# Reviewing substitutions in a nanobody against a Bacillota cupin

The target is a cupin from Bacillota.

Target sequence: MSLSNIDETKIVTLPDGLYKNVQGQVLISPANGSDENVLRLFHIAQGGFSANHEHDFPHYIYVLEGEGTIELNHEKFPIRAGSYAFVPNNAQHQLVNTATTGQTLKFLCMVPVEGHKGFPE

Starting nanobody, numbered sequentially along the chain: QVQLQESGGGLVQAGGSLRLSCAASAALDEFFFMGWYRQAPGKERAAAAAAFLNGSIYAADSVKGRFTISRDNAKNTVYLQMNSLKPEDTAVYYCAASDVTDPGDLYWGQGTQVTVSS

Predicted structure:
């Protein structure tokens, strides 16, 4: 069993170019004994975006705060607090913070452990 | 201390192909991603294509369908196959790698010039 708070969790800044204004926190992973899935928290500051990519594993997304868009296979959909999304295998996707108020887009992202390979933590 | 060495640049006519190589001094599984950035004259350096350790692929909209990135783990080398080249692809191409321990600081190659003539 593992119980903690994001205040105690390492923040990693993701590299500009592929990402913009993105920080991530790994909440639950094999380090906590989770052998199948990894739960991550992402913060995208104003003007920021996640990497626009595709891969052979899914994402499970829940938006905690803020507003933006999610692009799925070249179509863009609005997201806000309470939005949830399933990104299937091989779907091209990107999340973008579209707020003009300075609000951060915060979302949970769960992936299978193979999707976490090489992710900085 | 990681060194990245590019090769394969050159002059090519529009519609042609080139393959860039980037040899790393460390095993490829030590990087979050490796990829290629490019800088056209008078423009900022921008990501063109990247391969992540988890199998994820990034390609800029301007190169999708034309550029393919691949890895050879045994040779610690990443390749960029560039097909259907256009004059707007003219740029210095830089290999870049993101270390999993400090991902915000990219390692950079020296750059290789790609020139696409009309």
């Amino acid at each position: 069993m593992s119980l903690s708070n994001i205040d105690e969790t390492k923040i990693v800044t993701l590299p500009d170019g592929l990402y913009k204004n993105v920080q991530g926190q790994v909440l639950i992973s094999p380090a906590n004994g989770s052998d199948e899935n990894v739960l991550r928290l992402f913060h995208i500051a104003q003007g920021g975006f996640s990497a626009n990519h595709e891969h052979d594993f899914p994402h499970y997304i829940y938006v905690l705060e803020g507003e933006g868009t999610i692009e799925l296979n070249h179509e863009k959909f609005p997201i806000r607090a309470g939005s949830y999304a399933f990104v299937p295998n091989n779907a091209q996707h990107q999340l973008v913070n579209t707020a003009t108020t300075g609000q951060t887009l915060k979302f949970l992202c769960m992936v299978p452990v193979e999707g976490h390979k090489g992710f900085p933590e | 201390q990681v060194q990245l060495q590019e090769s394969g640049g050159g002059l090519v006519q529009a519609g042609g192909s080139l393959r860039l190589s980037c040899a790393a001094s460390a095993a490829l599984d030590e990087f979050f991603f490796m990829g290629w950035y490019r800088q056209a004259p008078g423009k900022e350096r921008a990501a063109a294509a990247a391969a992540f350790l988890n199998g994820s692929i990034y390609a800029a909209d301007s190169v999708k369908g034309r550029f393919t990135i691949s890895r050879d783990n045994a040779k610690n080398t990443v390749y960029l196959q560039m097909n259907s080249l256009k004059p707007e692809d003219t740029a210095v191409y830089y290999c870049a790698a993101s270390d999993v321990t400090d991902p915000g600081d990219l390692y950079w190659g020296q750059g290789t010039q790609v020139t696409v003539s009309s």

All structures and effects on binding described here come from computation, not from experiment.

## G104T

Binder G104, in CDR3, only grazes target T13 and P15. With threonine there, predicted affinity is about the same, and the starting design remains the incumbent. The new side chain rests against target T13, while binder Y58 loses contact with target N52, so the gain and loss may cancel.

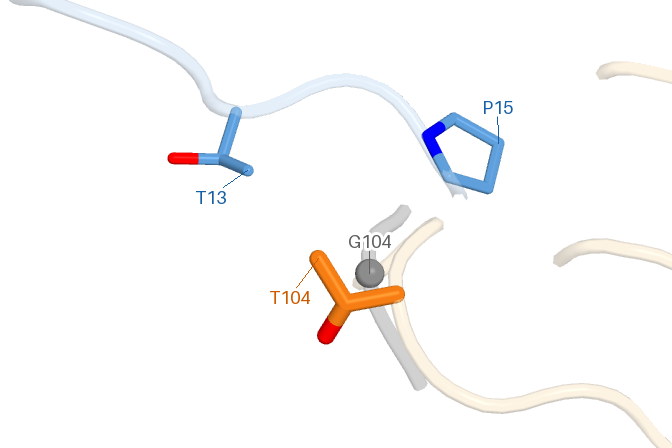
G104T beside target T13 and P15, with the old residue gray, the new one orange and target residues blue. Dashes in these pictures mark polar contacts in a single prediction; the discussion ignores those that don't recur across predictions.

## N54P/G55V

In CDR2, binder N54 contacts target F57, G115 and K117 and hydrogen-bonds to the G115 backbone. Binder G55 just reaches target E54 and H55. The variant is predicted to bind far worse, with no reliable placement on the target. Proline cannot donate asparagine's hydrogen bond, and either substitution could distort the loop.

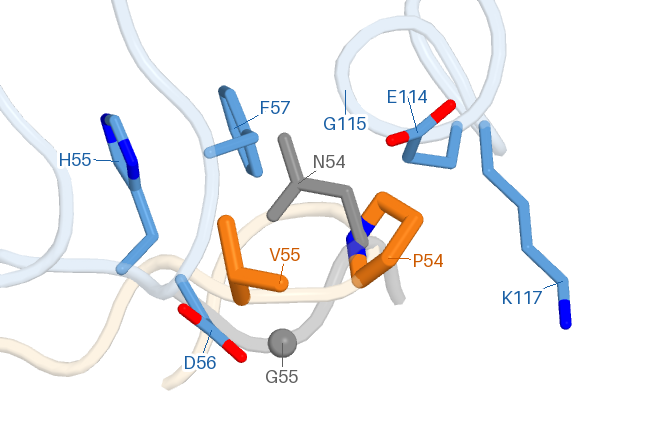
N54P/G55V overlaid on the incumbent's pose, near target H55, F57, G115 and K117.

## F33W

Binder F33, in CDR1, lies against target P15 and L18. The tryptophan variant is predicted to bind about equally well and is not kept. W33 retains only target L18. Meanwhile, binder F32 gains target G118, and binder P103 trades target V12 for P15. The larger ring appears merely to redistribute contacts.

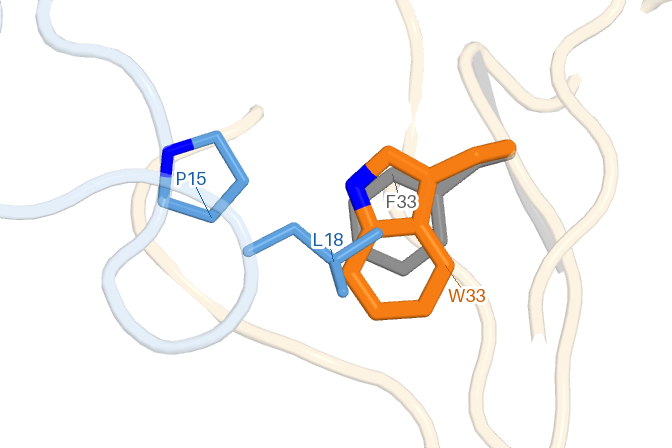
F33W with target P15 and L18.

## F32H/A50K

Binder F32, in CDR1, meets target Y19, F119 and P120, and binder A50, in CDR2, touches target L18. Predicted affinity falls steeply, and no dependable complex emerges. Both substitutions bring polar groups to hydrophobic contacts, where shedding water would probably be costly, although their effects cannot be separated.

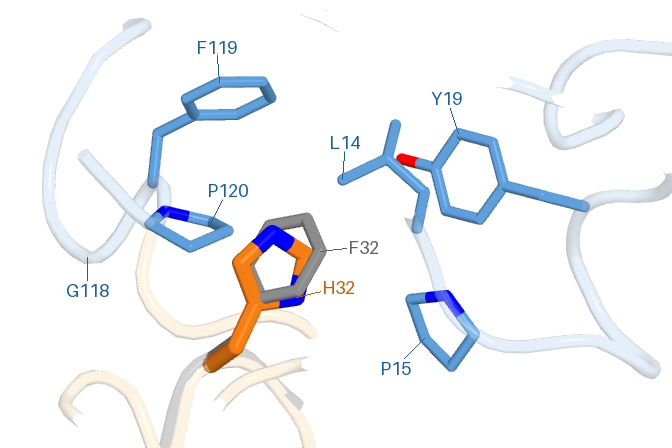
F32H overlaid on the incumbent's pose, near target Y19, F119 and P120.

## N54W/Y58S

Both substitutions are in CDR2, where binder N54 hydrogen-bonds to target G115 and binder Y58 contacts target L18 and N52. By the model, this variant is much less likely to bind, and its position is uncertain. Tryptophan may crowd the asparagine's site, while serine may be too short to cover target L18.

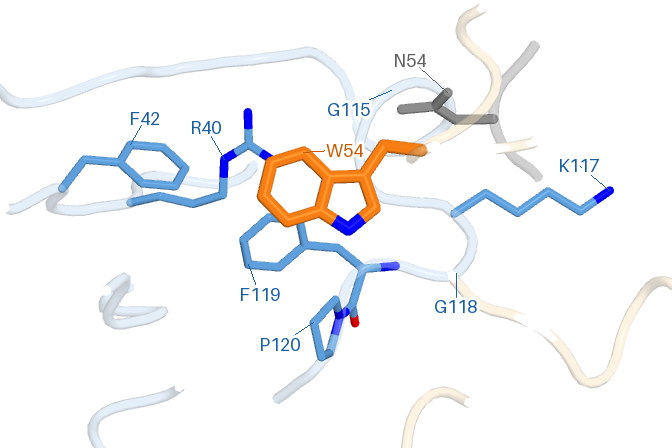
N54W overlaid on the incumbent's pose, near target R40, F42, G115 and K117.

## Y58H/D102G

Binder Y58 leans on target L18 and N52, whereas binder D102, in CDR3, has no lasting contact. The variant is predicted to bind better and becomes the incumbent.

H58 keeps target L18 and hydrogen-bonds to the backbone of target N52. Binder F32 gains target L14 and G118, binder S98 gains target P15, and binder A50 loses target L18. Histidine plausibly suits this spot by combining a flat ring with polar nitrogens. Glycine may also help by letting CDR3 resettle, though it has no steady contact itself.

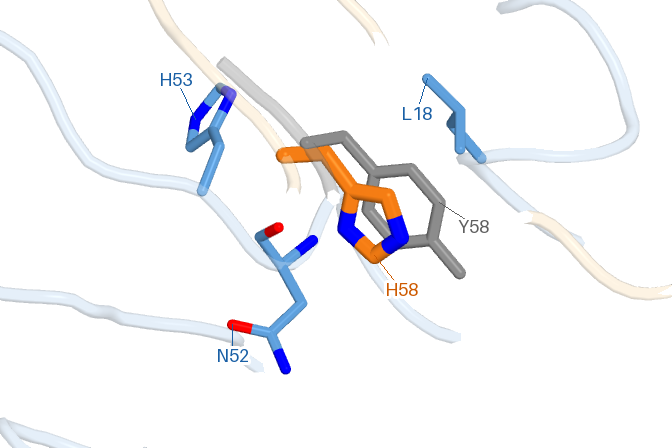
Y58H with target L18, N52 and H53.

## I57M/P103I

Binder I57, in CDR2, shares a main-chain hydrogen bond with target E54. Binder P103, in CDR3, now sits against target T13, L14 and P120. Predicted affinity rises, and both substitutions carry forward.

M57 preserves the bond to target E54. I103 only brushes target T13, but its neighbors G102 and G104 now hydrogen-bond to that residue, backbone to backbone. Binder A50 regains target L18, while binder F32 and S98 lose target P15. Removing proline may free CDR3 to pair with the target strand, though methionine could also contribute.

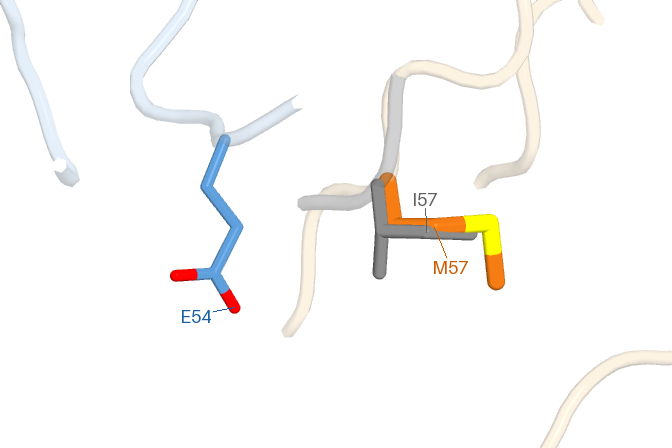
I57M with target E54.

## N54Q/S56T

Binder N54 supplies the hydrogen bond to target G115, and binder S56, also in CDR2, touches target H53 and H55. The variant is expected to be a far weaker binder and cannot be placed reliably. Each substitution adds just one carbon, which suggests a tight fit: glutamine may overshoot its partner, or threonine may crowd the histidines.

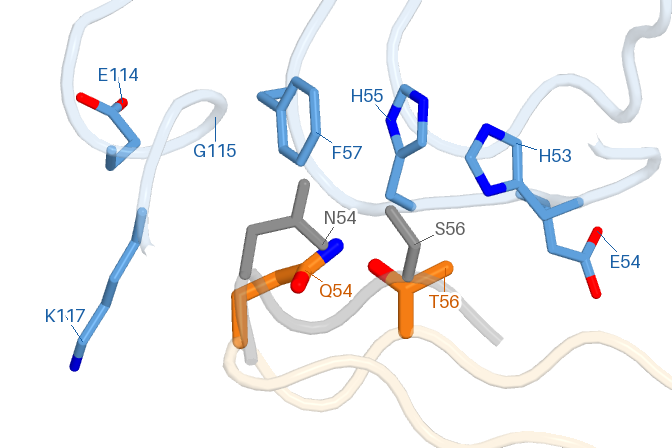
N54Q/S56T overlaid on the incumbent's pose, near target H53, H55, F57 and G115.

## F32M/G55Y

Binder F32 now contacts target L14, Y19, G118, F119 and P120, while binder G55 skims target E54 and H55. Predicted affinity falls sharply, leaving no trustworthy structure. Methionine is hydrophobic but lacks the flat face that may suit these target rings. Tyrosine could also strain CDR2 where glycine fits.

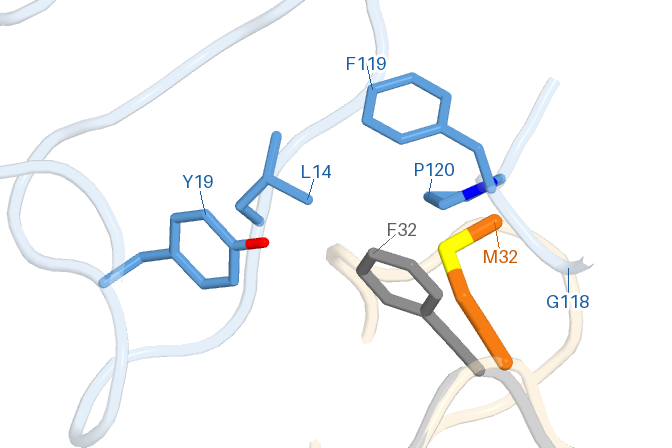
F32M overlaid on the incumbent's pose, near target L14, Y19, F119 and P120.

## N54D/T101Y

The amide of binder N54 bonds to the target G115 backbone, and binder T101, in CDR3, lightly touches target K10 and P120. This pair is much less likely to bind, by the model, and its contacts are unresolved. Aspartate has asparagine's shape but carries a charge and lacks its donor group, a plausible cause. The bulky tyrosine may contribute too.

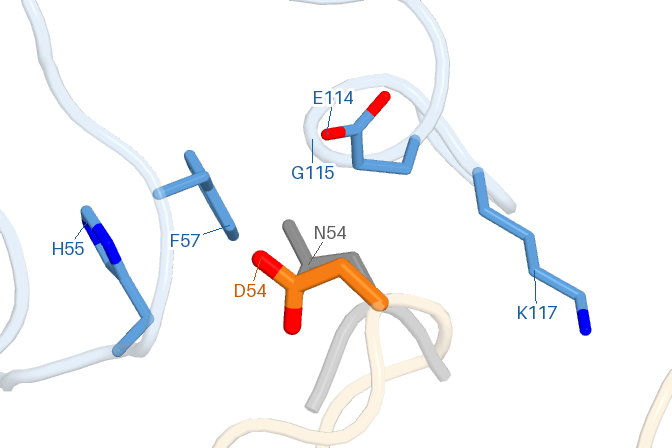
N54D overlaid on the incumbent's pose, near target F57, E114, G115 and K117.

## F33W/H58K

Binder F33 covers target P15 and L18, and binder H58 touches target L18 while bonding to the target N52 backbone. The variant is predicted to bind far worse, without a convincing bound arrangement. F33W alone is neutral in the starting design, so suspicion falls on lysine, whose flexible, charged chain may replace the ring poorly. The background has changed, however, so this is tentative.

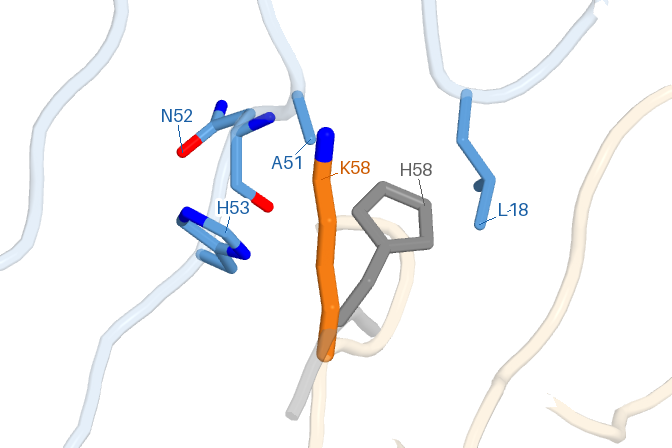
H58K overlaid on the incumbent's pose, near target L18, A51, N52 and H53.

## F32I/L106I

Binder F32 sits among target Y19, F119, P120 and their neighbors, and binder L106, in CDR3, rests on target P15. A much weaker binder is expected, and no clear binding mode appears. Both replacements are hydrophobic, so shape probably matters at one or both sites: isoleucine has no ring and branches close to the backbone.

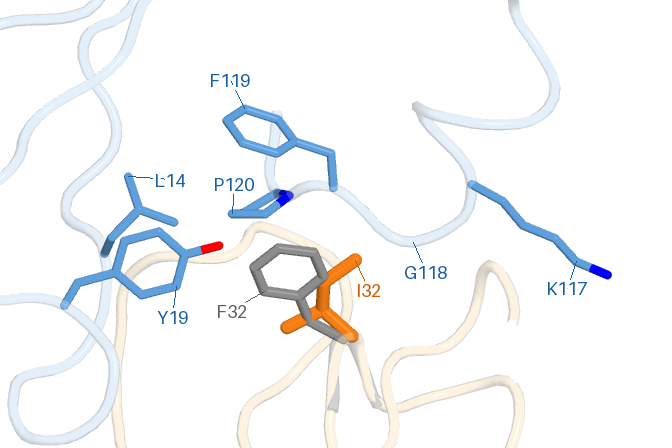
F32I overlaid on the incumbent's pose, near target L14, Y19, F119 and P120.

## S56G

Binder S56 lies against target H53 and H55. With glycine, the design is more likely to bind, by the model, and becomes the incumbent. G56 makes only glancing contact with target E54 and H55, but binder F52 now reaches target H53 and binder S98 regains target P15. The gain belongs to this substitution alone, perhaps because the freed space or flexibility lets CDR2 seat better.

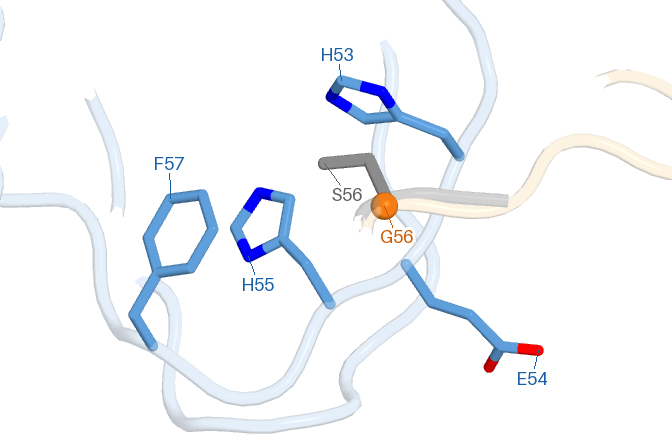
S56G with target H53, E54, H55 and F57.

## F52H/L106Y

Binder F52, in CDR2, contacts target L18, Y19 and H53, and binder L106 contacts target P15. There is a large fall in predicted affinity, and the complex is poorly defined. Histidine may be too small and polar for this partly hydrophobic patch, or tyrosine too large beside the proline.

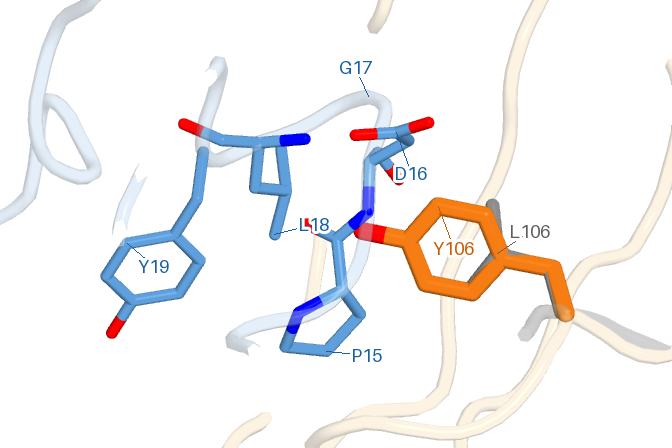
L106Y overlaid on the incumbent's pose, near target P15, D16 and L18.

## L53V/G104A

Binder L53, in CDR2, lies along target K117 and G118, and binder G104 bonds to the target T13 backbone. The variant is predicted to bind worse and is set aside.

V53 keeps the same partners, but A104 only grazes target T13 through D16, and binder positions 102 and 104 both lose their bonds to target T13. A new hydrogen bond from binder K64 to target H74 does not make up the difference. Lost strand pairing is the likeliest cause, which would also explain why G104T is tolerated before that pairing exists.

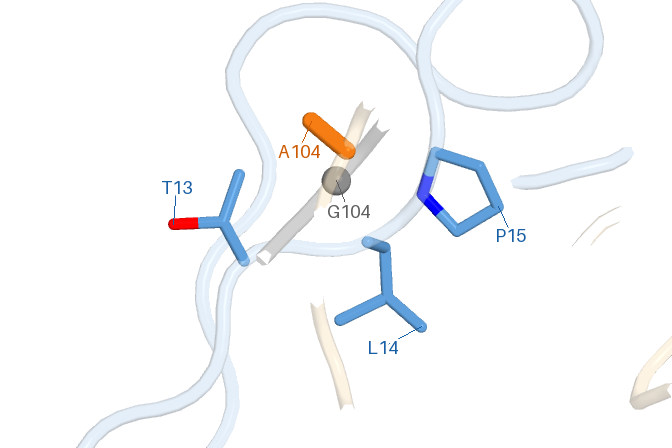
G104A with target T13, L14 and P15.

## F52W/V100T

Binder F52 touches target L18, Y19 and H53. Binder V100, in CDR3, touches target G118 and shares a main-chain hydrogen bond with target E121. The variant is expected to be a stronger binder and becomes the incumbent.

W52 keeps the old contacts, adds target A51 and hydrogen-bonds to target Y19. T100 retains target G118 but loses the E121 bond. Binder framework residue A47 gains target L18, while binder F32 and S98 lose target L14 and P15, respectively. The indole's broader face and NH donor probably drive the gain, though neither substitution is tested alone.

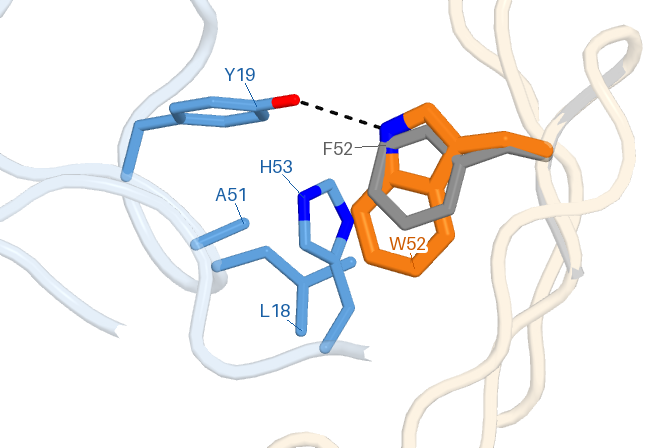
F52W with target L18, Y19, A51 and H53.

## W52Q/L106V

Binder W52 spans target L18, Y19, A51 and H53, and binder L106 meets target P15. By the model, the variant is far less likely to bind, with no credible pose. Glutamine can donate a hydrogen bond but probably cannot replace the aromatic surface, and valine may fall short of the proline.

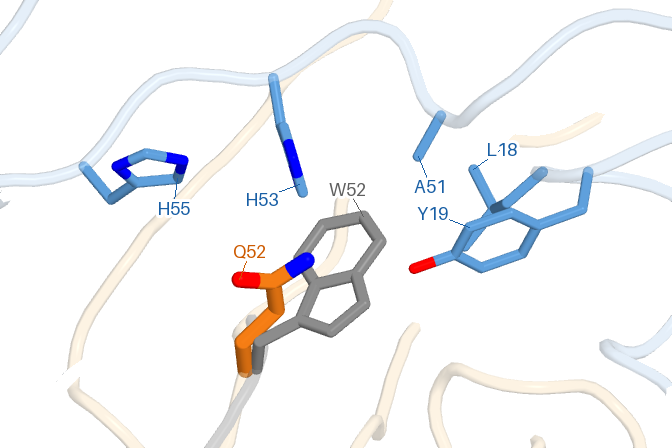
W52Q overlaid on the incumbent's pose, near target L18, Y19, A51 and H53.

## L53F/N54D

Binder L53 contacts target K117 and G118, next to the bond between binder N54 and target G115. Predicted affinity falls a long way, and the new contacts cannot be assigned. Aspartate again accompanies a large loss, strengthening the case for the amide, although phenylalanine may also crowd the target loop.

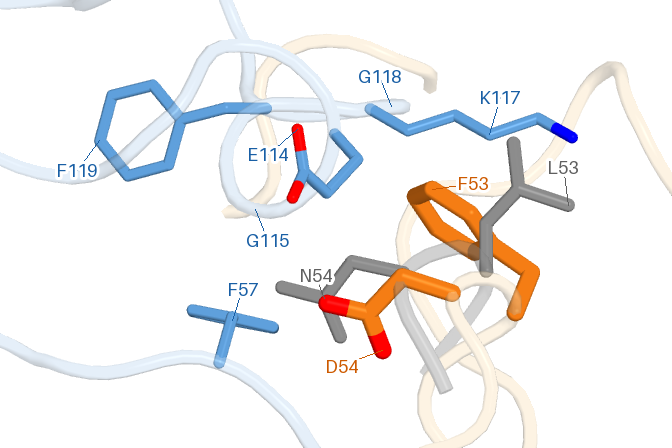
L53F/N54D overlaid on the incumbent's pose, near target F57, G115, K117 and G118.

## L53I/G56E

Binder L53 rests on target K117 and G118, while binder G56 brushes target E54 and H55. The variant is predicted to bind much worse and finds no settled position. Glutamate likely adds bulk and charge where glycine leaves useful room, and isoleucine's branching may add strain.

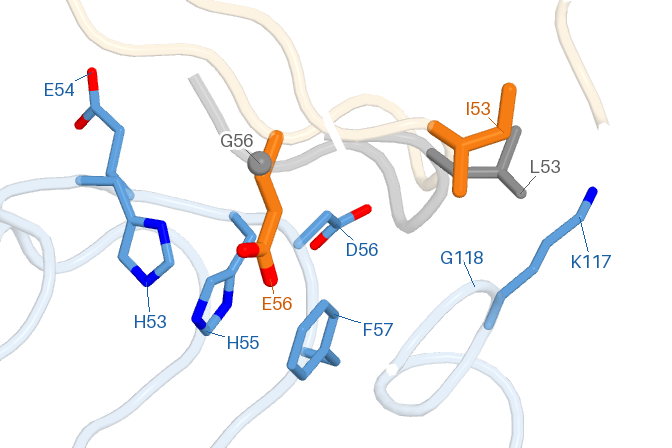
L53I/G56E overlaid on the incumbent's pose, near target E54, H55, K117 and G118.

## F52W/S56G/I57M/Y58H/V100T/D102G/P103I

The best design overall carries these substitutions and is predicted to bind far better than the starting nanobody, with a confidently modelled interface.

Final sequence: QVQLQESGGGLVQAGGSLRLSCAASAALDEFFFMGWYRQAPGKERAAAAAAWLNGGMHAADSVKGRFTISRDNAKNTVYLQMNSLKPEDTAVYYCAASDTTGIGDLYWGQGTQVTVSS

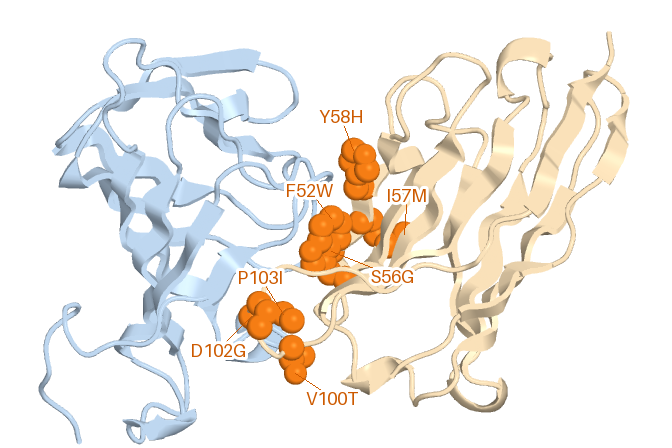
The final complex, with the target pale blue, the binder pale orange and side chains that differ from the start as orange spheres.

## What this target wants from a binder

The predictions favor aromatic rings around target L18 and Y19. On the binder, this means phenylalanine at 32, a ring at 33, tryptophan at 52 and histidine at 58, the last two combining packing with a hydrogen bond. They also favor keeping leucine at binder 53, against target K117 and G118, and at binder 106, against target P15.

The target's backbone supplies the other anchors: G115 for the amide of binder N54, E54 for the main chain of binder M57, and T13 for binder G102 and G104. Glycine at binder 56 and the absence of proline at 103 appear to help neighboring residues engage, even at the cost of direct contact.

The predictions argue against replacing binder N54, removing the rings at 32, 52 or 58, adding bulk at 55 or 56, or placing lysine beside target L18. Those warnings all come from paired substitutions, so they are firmest where different pairs agree, as at binder N54 and F32.